# Substitutions in an antibody Fv against an Escherichia coli HicB family protein

The starting design is an antibody Fv, with a heavy chain (HC) and a light chain (LC), modelled against a HicB family protein from Escherichia coli.

Target sequence: MMKTRLLISQASNIITIKGQPAAVTFEADINAFRGKFLNVNGYCDFVATSIEALYREGESALDEWMADCEEDGIALFVKKSKNA

Starting design: VH: QVQLQESGPGLVKPSQTLSLTCTVSGGSITDSYYYWSWIRQPPGKGLEWIGVIYSDGSAFYSPSLKSRVSISWDTSKNQFSLKLSSVTPADTAVYYCARSERTSRGTYFGYWGQGTMVTVSS VL: QSALTQPPSVSGTPGQSVTISCAGANNNVGLSNYVSWYQQLPGTAPKLMIYKDSKRPSGIPDRFSGSKSGNTASLTISGLQAEDEADYYCASEISLTTRVFGTGTKLTVL

A model of the two together, with the target as the first chain:
């Protein structure tokens, strides 16, 4: 089960930035990669023309997300509660 | 304090390429917290966003200008530049460079150059 | 080029409040992206007045306020003064990589 989840993550369009999963798609109309953080309480999307730059843009986007949430008193992430 | 200054020719003939440079002082164009944008304003008309270059050199453009525009940089000179090809009189405008400030849901233009007038005429 | 729609002009007398609206064609302005507002005095570069829908940069008087409800952002200028006569633009992102300005509003102080 654990290795199956890791294989799905490795074989899918999911990357991890500062511990947070982001879905990656290629956006042909802008010739760039788009990242979308999956568990944020809001929108935190980022874009770059290479995968290396996409990781850096994602880190900066998440940093700005966290700063805005702290300033506005908003929870950072959507609670995905399951039975503990 | 960051300052931006546009430079380039004020007169360009139709069908030529318009080239402008923005010189940045008081900050680095490779600072990952900022993006760098070009904006224009035809005489008596509104502001039109042209495009942006990121701190990693990635560039994105207004769809209406995308086929004719490129934005590039020279990090050794702390400059970024606009090229607009195949100009017509409709490209006559004041051209501004600006620093784009980042937020979690978009950007805003915190610092602007003073603008440079470019006239496209025979 | 999609634009944010603003009234072409608004007017007021000194001491009054005026409000300038900014509406998105596909409702993007009210849903996901922050709006910023710019004042442009004649012959000068635009100046940032409001960012992140409602925040004022240091040095901007508190009589300038921004708000957003649904599909429409608003700039309100209370205690109108003669020096407020200018063109005003909103701006936002209509996609991840495309920024757009509003159509612009000429404010006249009567």
């Amino acid at each position: 089960m654990m290795k199956t989840r890791l294989l799905i993550s490795q074989a899918s369009n999911i990357i991890t930035i500062k511990g947070q999963p982001a879905a990656v798609t290629f956006e042909a109309d802008i010739n760039a990669f788009r990242g979308k953080f999956l568990n944020v309480n809001g929108y935190c999307d980022f874009v770059a023309t290479s995968i290396e730059a996409l990781y850096r843009e994602g880190e900066s986007a998440l940093d700005e997300w966290m700063a805005d949430c702290e300033e506005d008193g908003i929870a950072l992430f959507v609670k995905k509660s399951k039975n503990a | 304090q960051v300052q931006l200054q546009e430079s380039g020719p004020g007169l360009v003939k139709p069908s030529q390429t318009l080239s402008l440079t923005c010189t940045v002082s008081g900050g680095s164009i490779t600072d990952s917290y900022y993006y760098w944008s070009w904006i224009r304003q035809p005489p008596g008309k509104g502001l039109e966003w042209i495009g942006v270059i990121y701190s990693d050199g990635s560039a994105f453009y207004s769809p209406s200008l995308k086929s004719r525009v490129s934005i590039s940089w020279d990090t050794s000179k702390n400059q970024f530049s606009l090229k607009l090809s195949s100009v017509t009189p409709a490209d006559t405008a004041v051209y501004y460079c600006a620093r784009s400030e980042r937020t979690s849901r978009g950007t805003y233009f915190g610092y602007w150059g003073q603008g440079t007038m470019v006239t496209v005429s025979s | 080029q999609s634009a944010l729609t603003q009234p072409p002009s608004v007017s007021g007398t000194p001491g009054q409040s005026v409000t300038i609206s900014c509406a998105g064609a596909n409702n993007n302005v009210g849903l996901s992206n922050y709006v910023s507002w710019y004042q442009q005095l004649p012959g000068t570069a635009p100046k940032l007045m409001i960012y992140k829908d409602s925040k004022r940069p240091s040095g901007i008087p508190d009589r300038f306020s921004g708000s957003k409800s649904g599909n429409t952002a608003s700039l309100t200028i209370s205690g109108l003064q003669a020096e407020d006569e200018a063109d005003y633009y909103c701006a936002s992102e209509i996609s991840l990589t495309t920024r757009v300005f509003g159509t612009g509003t000429k404010l006249t102080v009567l």

Numbering runs sequentially along each chain, and residues without HC or LC belong to the target. All structures and effects on binding here are computed predictions, not measurements.

The Fv spans target strands and an acidic helix. On the strand side, HC Phe60 lies against Ala32, Val47, Ala48 and Thr49, HC Ser58 hydrogen-bonds to Thr49, and LC Leu96 rests on Arg34 and Asp45. On the helix, HC Tyr35, Tyr54, Asp56 and Arg102 surround Glu57, while HC Ser104, LC Lys52 and LC Lys55 engage Asp68 or Glu71. Each design is compared with the template, the best design so far.

## Leucine in place of LC Tyr34

Carrying leucine in place of LC Tyr34, the binder is predicted to bind about as well as the template. This CDR-L1 tyrosine only grazes Asp68 and Asp72, so leucine's lack of a steady contact probably costs little. The tyrosine stays.

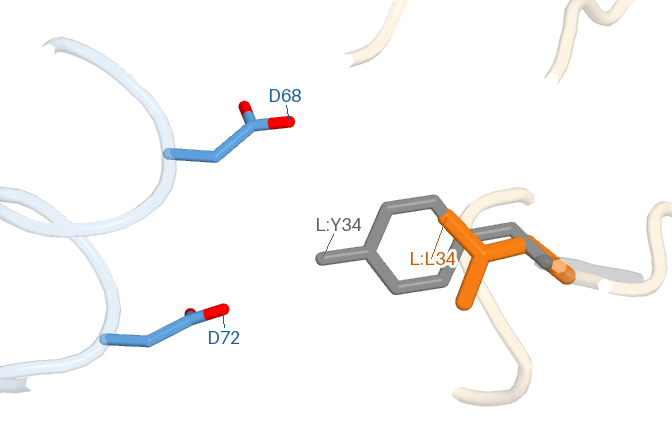
Leucine (orange) in place of LC Tyr34 (gray), with target Asp68 and Asp72 in blue. Throughout, dashed lines are the polar contacts of just the one model drawn; the text goes by what most predictions agree on, which may be fewer bonds.

## Serine in place of HC Asp56

Serine in place of HC Asp56 is classed as enhancing predicted affinity. The CDR-H2 aspartate touches Ala53 but puts a negative charge beside Glu57. Serine keeps the Ala53 contact and hydrogen-bonds to Glu57, while HC Arg102 gains contact with Glu64. Trading repulsion for a hydrogen bond likely explains the gain. This design becomes the template.

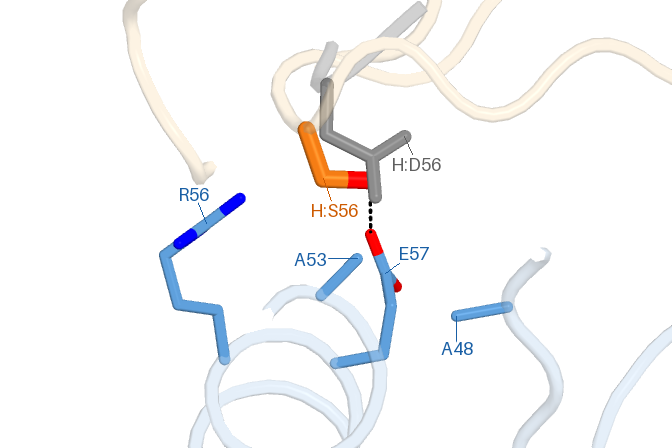
Serine in place of HC Asp56, with target Ala48, Ala53, Arg56 and Glu57.

## Isoleucine, proline and serine in place of HC Tyr33, Arg102 and Arg105

Together, isoleucine in place of HC Tyr33, proline in place of HC Arg102 and serine in place of HC Arg105 are expected to weaken binding greatly. No reliable placement emerges. In the template, HC Tyr33 skims Glu64 and HC Arg105 has no lasting partner, but HC Arg102 in CDR-H3 forms a salt bridge with Glu57, hydrogen-bonds to Ser60 and touches Glu64. Its loss is a plausible cause, though untested alone. The template stands.

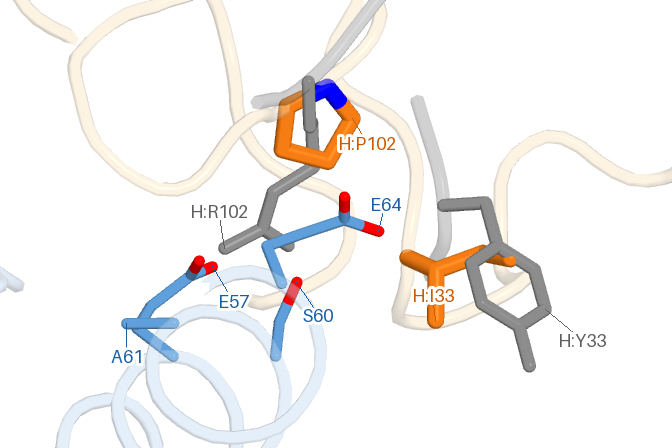
Proline in place of HC Arg102 and isoleucine in place of HC Tyr33, with target Glu57, Ser60, Ala61 and Glu64.

## Glutamate in place of LC Leu96

If glutamate is introduced in place of LC Leu96, predicted binding weakens. The CDR-L3 leucine leans on Arg34 and Asp45. Glutamate instead touches Val47 and hydrogen-bonds to Tyr43, but its charge sits near Asp45, a repulsion that probably outweighs the new bond. The leucine stays.

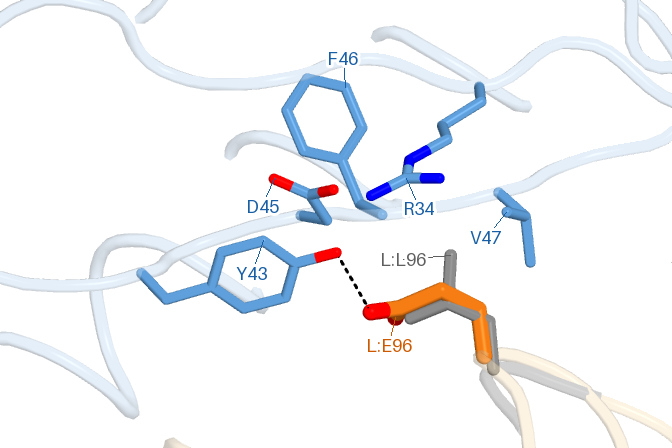
Glutamate in place of LC Leu96, with target Arg34, Tyr43, Asp45, Phe46 and Val47.

## Valine in place of HC Tyr35

With valine in place of HC Tyr35, predicted binding is on par with the template. CDR-H1 loses its hydrogen bond to Glu57, HC Tyr54 leaves Val47, and HC Arg102 releases Ser60. A new backbone hydrogen bond from HC Ser56 to Glu57 may compensate. The template is unchanged.

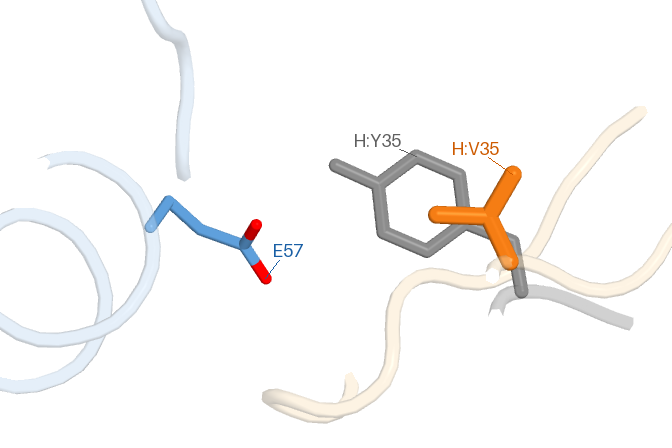
Valine in place of HC Tyr35, with target Glu57.

## Proline, glycine and alanine in place of HC Ala59, Ser100 and Gly110

Carrying proline in place of HC Ala59, glycine in place of HC Ser100 and alanine in place of HC Gly110, the binder improves in predicted binding. HC position 59 in CDR-H2 only brushes Thr49 before and after, and the two CDR-H3 positions stay clear of the target. Elsewhere, HC Tyr33 gains contact with Ser60 and HC Arg102 with Ala61, while HC Ser104 loses its packing and backbone hydrogen bond with Asp68. Altered loop shape may be responsible, but no single substitution can be credited. All three enter the template.

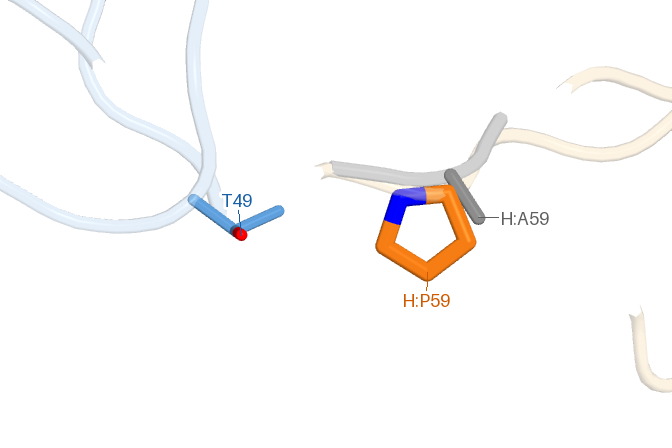
Proline in place of HC Ala59, with target Thr49.

## Tryptophan in place of HC Tyr54

Tryptophan in place of HC Tyr54 falls in the strongly affinity-reducing class, by prediction. The CDR-H2 tyrosine fits against Val47 and Glu57, bridging strand and helix. With tryptophan the complex has no dependable pose, suggesting too little room for the larger ring system. The tyrosine stays.

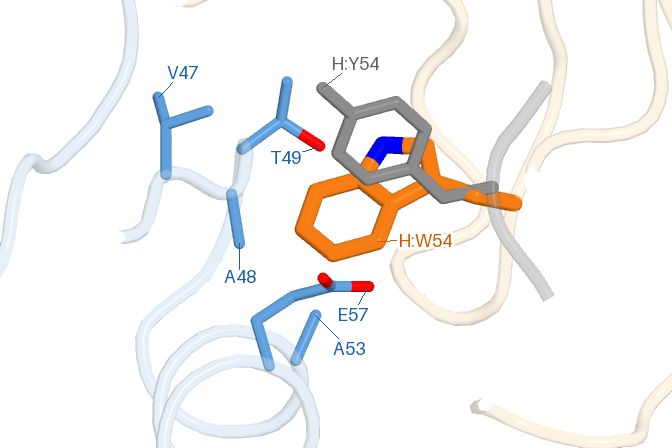
Tryptophan in place of HC Tyr54, overlaid on the template's pose, with target Val47, Ala48, Thr49, Ala53 and Glu57.

## Leucine, tryptophan and tyrosine in place of HC Tyr33, HC Tyr35 and LC Leu96

Leucine in place of HC Tyr33, tryptophan in place of HC Tyr35 and tyrosine in place of LC Leu96 are together expected to weaken binding sharply. HC Tyr33 touches Ser60 and hydrogen-bonds to Asp63, whereas leucine just reaches Glu64. Tryptophan gives up the hydrogen bond and close packing with Glu57. The new LC tyrosine keeps Arg34 and adds Val47, but LC Tyr34 loses a hydrogen bond to Asp68. The lost helix contacts may matter most, though the substitutions cannot be separated. None is kept.

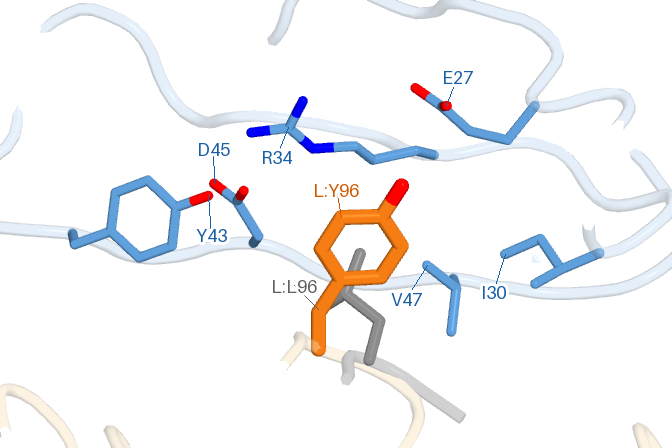
Tyrosine in place of LC Leu96, with target Glu27, Ile30, Arg34, Tyr43, Asp45 and Val47.

## Threonine in place of HC Ser104

If threonine goes in place of HC Ser104, modelled binding weakens. Both hydrogen-bond to Asp68 from CDR-H3 and contact Glu64 and Trp65, and threonine also presses against Asp68. However, HC Tyr33 and Tyr35 lose packing with the helix, and LC Tyr34 loses its bond to Asp68. The extra methyl may displace the Fv. The serine stays.

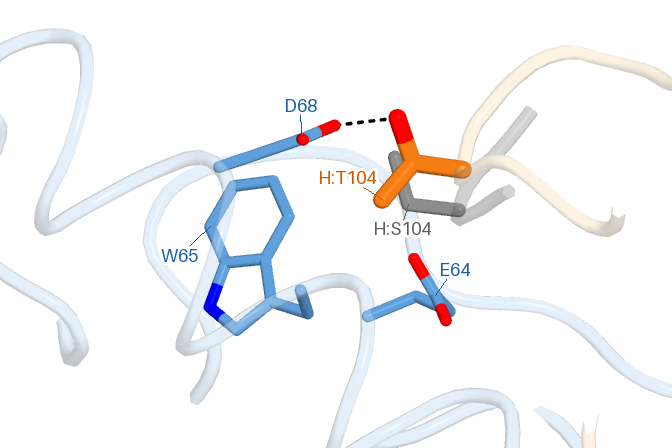
Threonine in place of HC Ser104, with target Glu64, Trp65 and Asp68.

## Tyrosine in place of HC Ser104

With tyrosine in place of HC Ser104, the modelled complex is likely looser than the template. The ring contacts Glu64, Trp65 and Asp68 without serine's hydrogen bond. HC Tyr35 loses Glu57, although HC Arg102 gains a bond to that residue's backbone. Both replacements suggest that this site disfavors added bulk. The template stands.

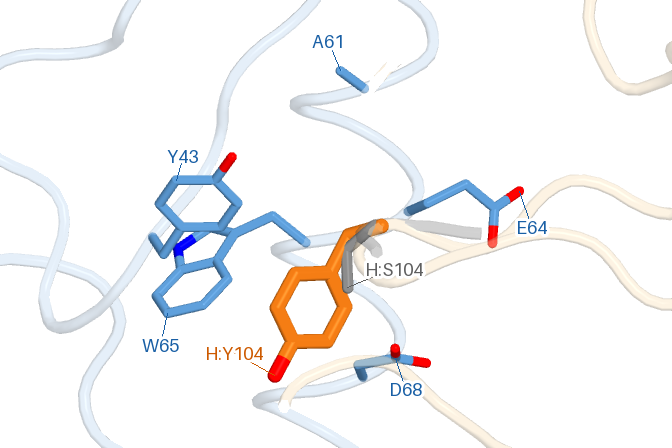
Tyrosine in place of HC Ser104, with target Tyr43, Ala61, Glu64, Trp65 and Asp68.

## Lysine in place of HC Arg105

Carrying lysine in place of HC Arg105, the binder is predicted to bind better. The CDR-H3 arginine only glances off Tyr43, and lysine keeps the positive charge with no steady partner. The contacts do not explain the gain. Lysine joins the template.

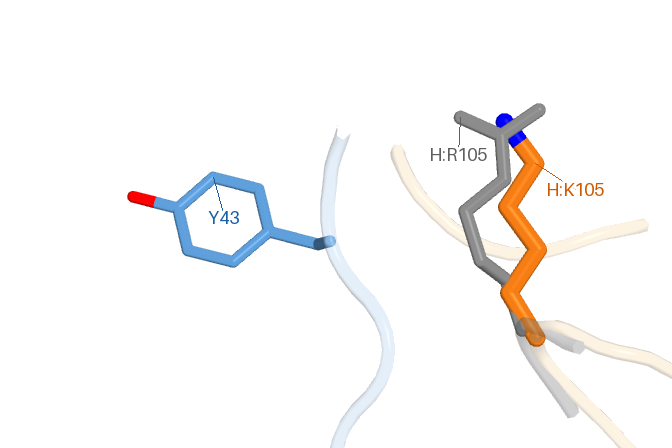
Lysine in place of HC Arg105, with target Tyr43.

## Tyrosine in place of LC Lys52

Tyrosine in place of LC Lys52 is classed as reducing computed affinity. The CDR-L2 lysine forms a salt bridge with Asp68, while tyrosine finds no lasting contact. HC contacts also rearrange, with HC Tyr35 losing its bond to Glu57. Removing a positive charge from this acidic patch is the likely cost. The lysine stays.

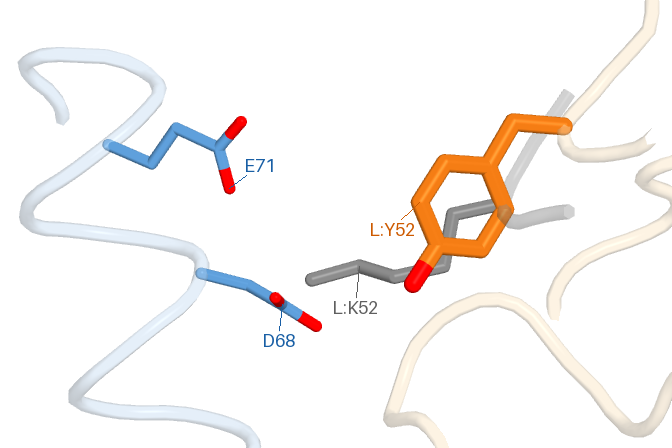
Tyrosine in place of LC Lys52, with target Asp68 and Glu71.

## Glutamate, tryptophan and threonine in place of HC Thr30, Tyr54 and Ser58

Glutamate in place of HC Thr30, tryptophan in place of HC Tyr54 and threonine in place of HC Ser58 are jointly expected to weaken binding severely. In the template, these positions supply, respectively, a backbone hydrogen bond to Arg56, packing with Glu57 and hydrogen bonds to Thr49. The variant has no trustworthy pose. Tryptophan alone had that effect earlier and may suffice here, leaving the other two unresolved. None is kept.

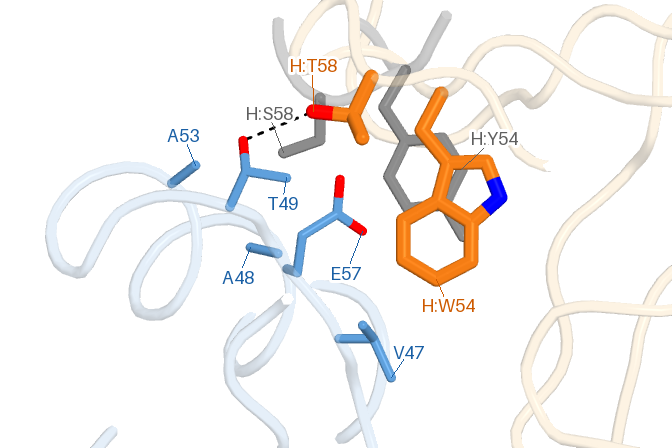
Threonine in place of HC Ser58 and tryptophan in place of HC Tyr54, with target Val47, Ala48, Thr49, Ala53 and Glu57.

## Arginine in place of HC Tyr35

If arginine is introduced in place of HC Tyr35, predicted binding drops steeply. A salt bridge replaces the hydrogen bond to Glu57, but HC Tyr33 leaves Ser60, HC Ser56 leaves Arg56 and HC Phe60 leaves Ala48, with some new contacts elsewhere. Since valine was tolerated earlier, the trouble is probably fitting a long, charged side chain where HC Arg102 already pairs with Glu57. The tyrosine stays.

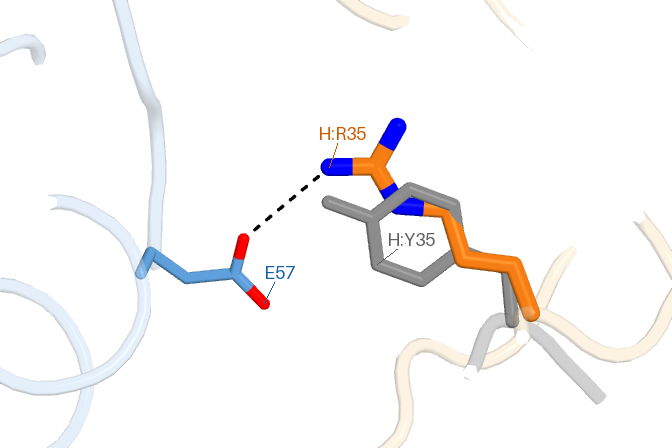
Arginine in place of HC Tyr35, with target Glu57.

## Lysine, threonine and glutamate in place of HC Tyr35, Ser56 and Ser58

With lysine in place of HC Tyr35, threonine in place of HC Ser56 and glutamate in place of HC Ser58, the modelled complex is likely much looser. Lysine and threonine both forfeit hydrogen bonds to Glu57, and threonine only skims Ala53 and Arg56. Glutamate preserves the contacts with Ala48 and Thr49. Disruption around Glu57 is a plausible cause, but no substitution is isolated. The template stands.

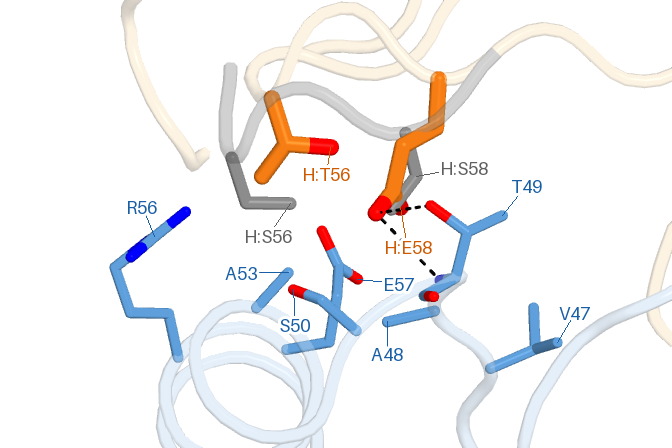
Glutamate in place of HC Ser58 and threonine in place of HC Ser56, with target Val47, Ala48, Thr49, Ser50, Ala53, Arg56 and Glu57.

## The final design and what the target favors

The best design carries HC Ser56, Pro59, Gly100, Lys105 and Ala110 with an unchanged LC. It is predicted to bind far better than the start, with a confidently modelled interface.

Final design: VH: QVQLQESGPGLVKPSQTLSLTCTVSGGSITDSYYYWSWIRQPPGKGLEWIGVIYSSGSPFYSPSLKSRVSISWDTSKNQFSLKLSSVTPADTAVYYCARGERTSKGTYFAYWGQGTMVTVSS VL: QSALTQPPSVSGTPGQSVTISCAGANNNVGLSNYVSWYQQLPGTAPKLMIYKDSKRPSGIPDRFSGSKSGNTASLTISGLQAEDEADYYCASEISLTTRVFGTGTKLTVL

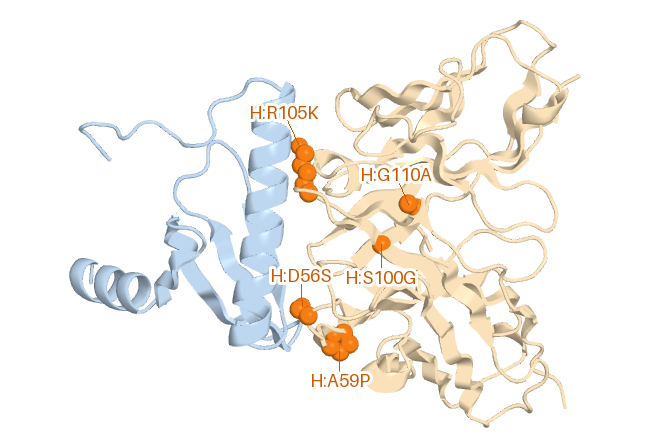
The final complex, with the target in pale blue, the binder in pale orange and side chains that differ from the start as orange spheres.

Along the acidic helix, the predictions favor small hydrogen-bond donors and well-placed positive charges. Glu57 takes a hydrogen bond from HC Ser56, a salt bridge from HC Arg102 and packing from HC Tyr54. HC Tyr35 also bonds to it, though valine is tolerated there. Asp68 suits serine at HC position 104 and lysine at LC position 52.

On the strand side, the models retain aromatic packing from HC Phe60, hydrogen bonds from HC Ser58 to Thr49, and nonpolar contact from LC Leu96. HC Phe60 and LC Lys55, which pairs with Glu71, were never varied, so their importance is inferred from contacts alone.

The predictions disfavor acidic side chains beside Glu57 or Asp45, tryptophan at HC position 54, added bulk at HC position 104 and arginine at HC position 35. A complementary charge appears to help only where it fits without disturbing its neighbors.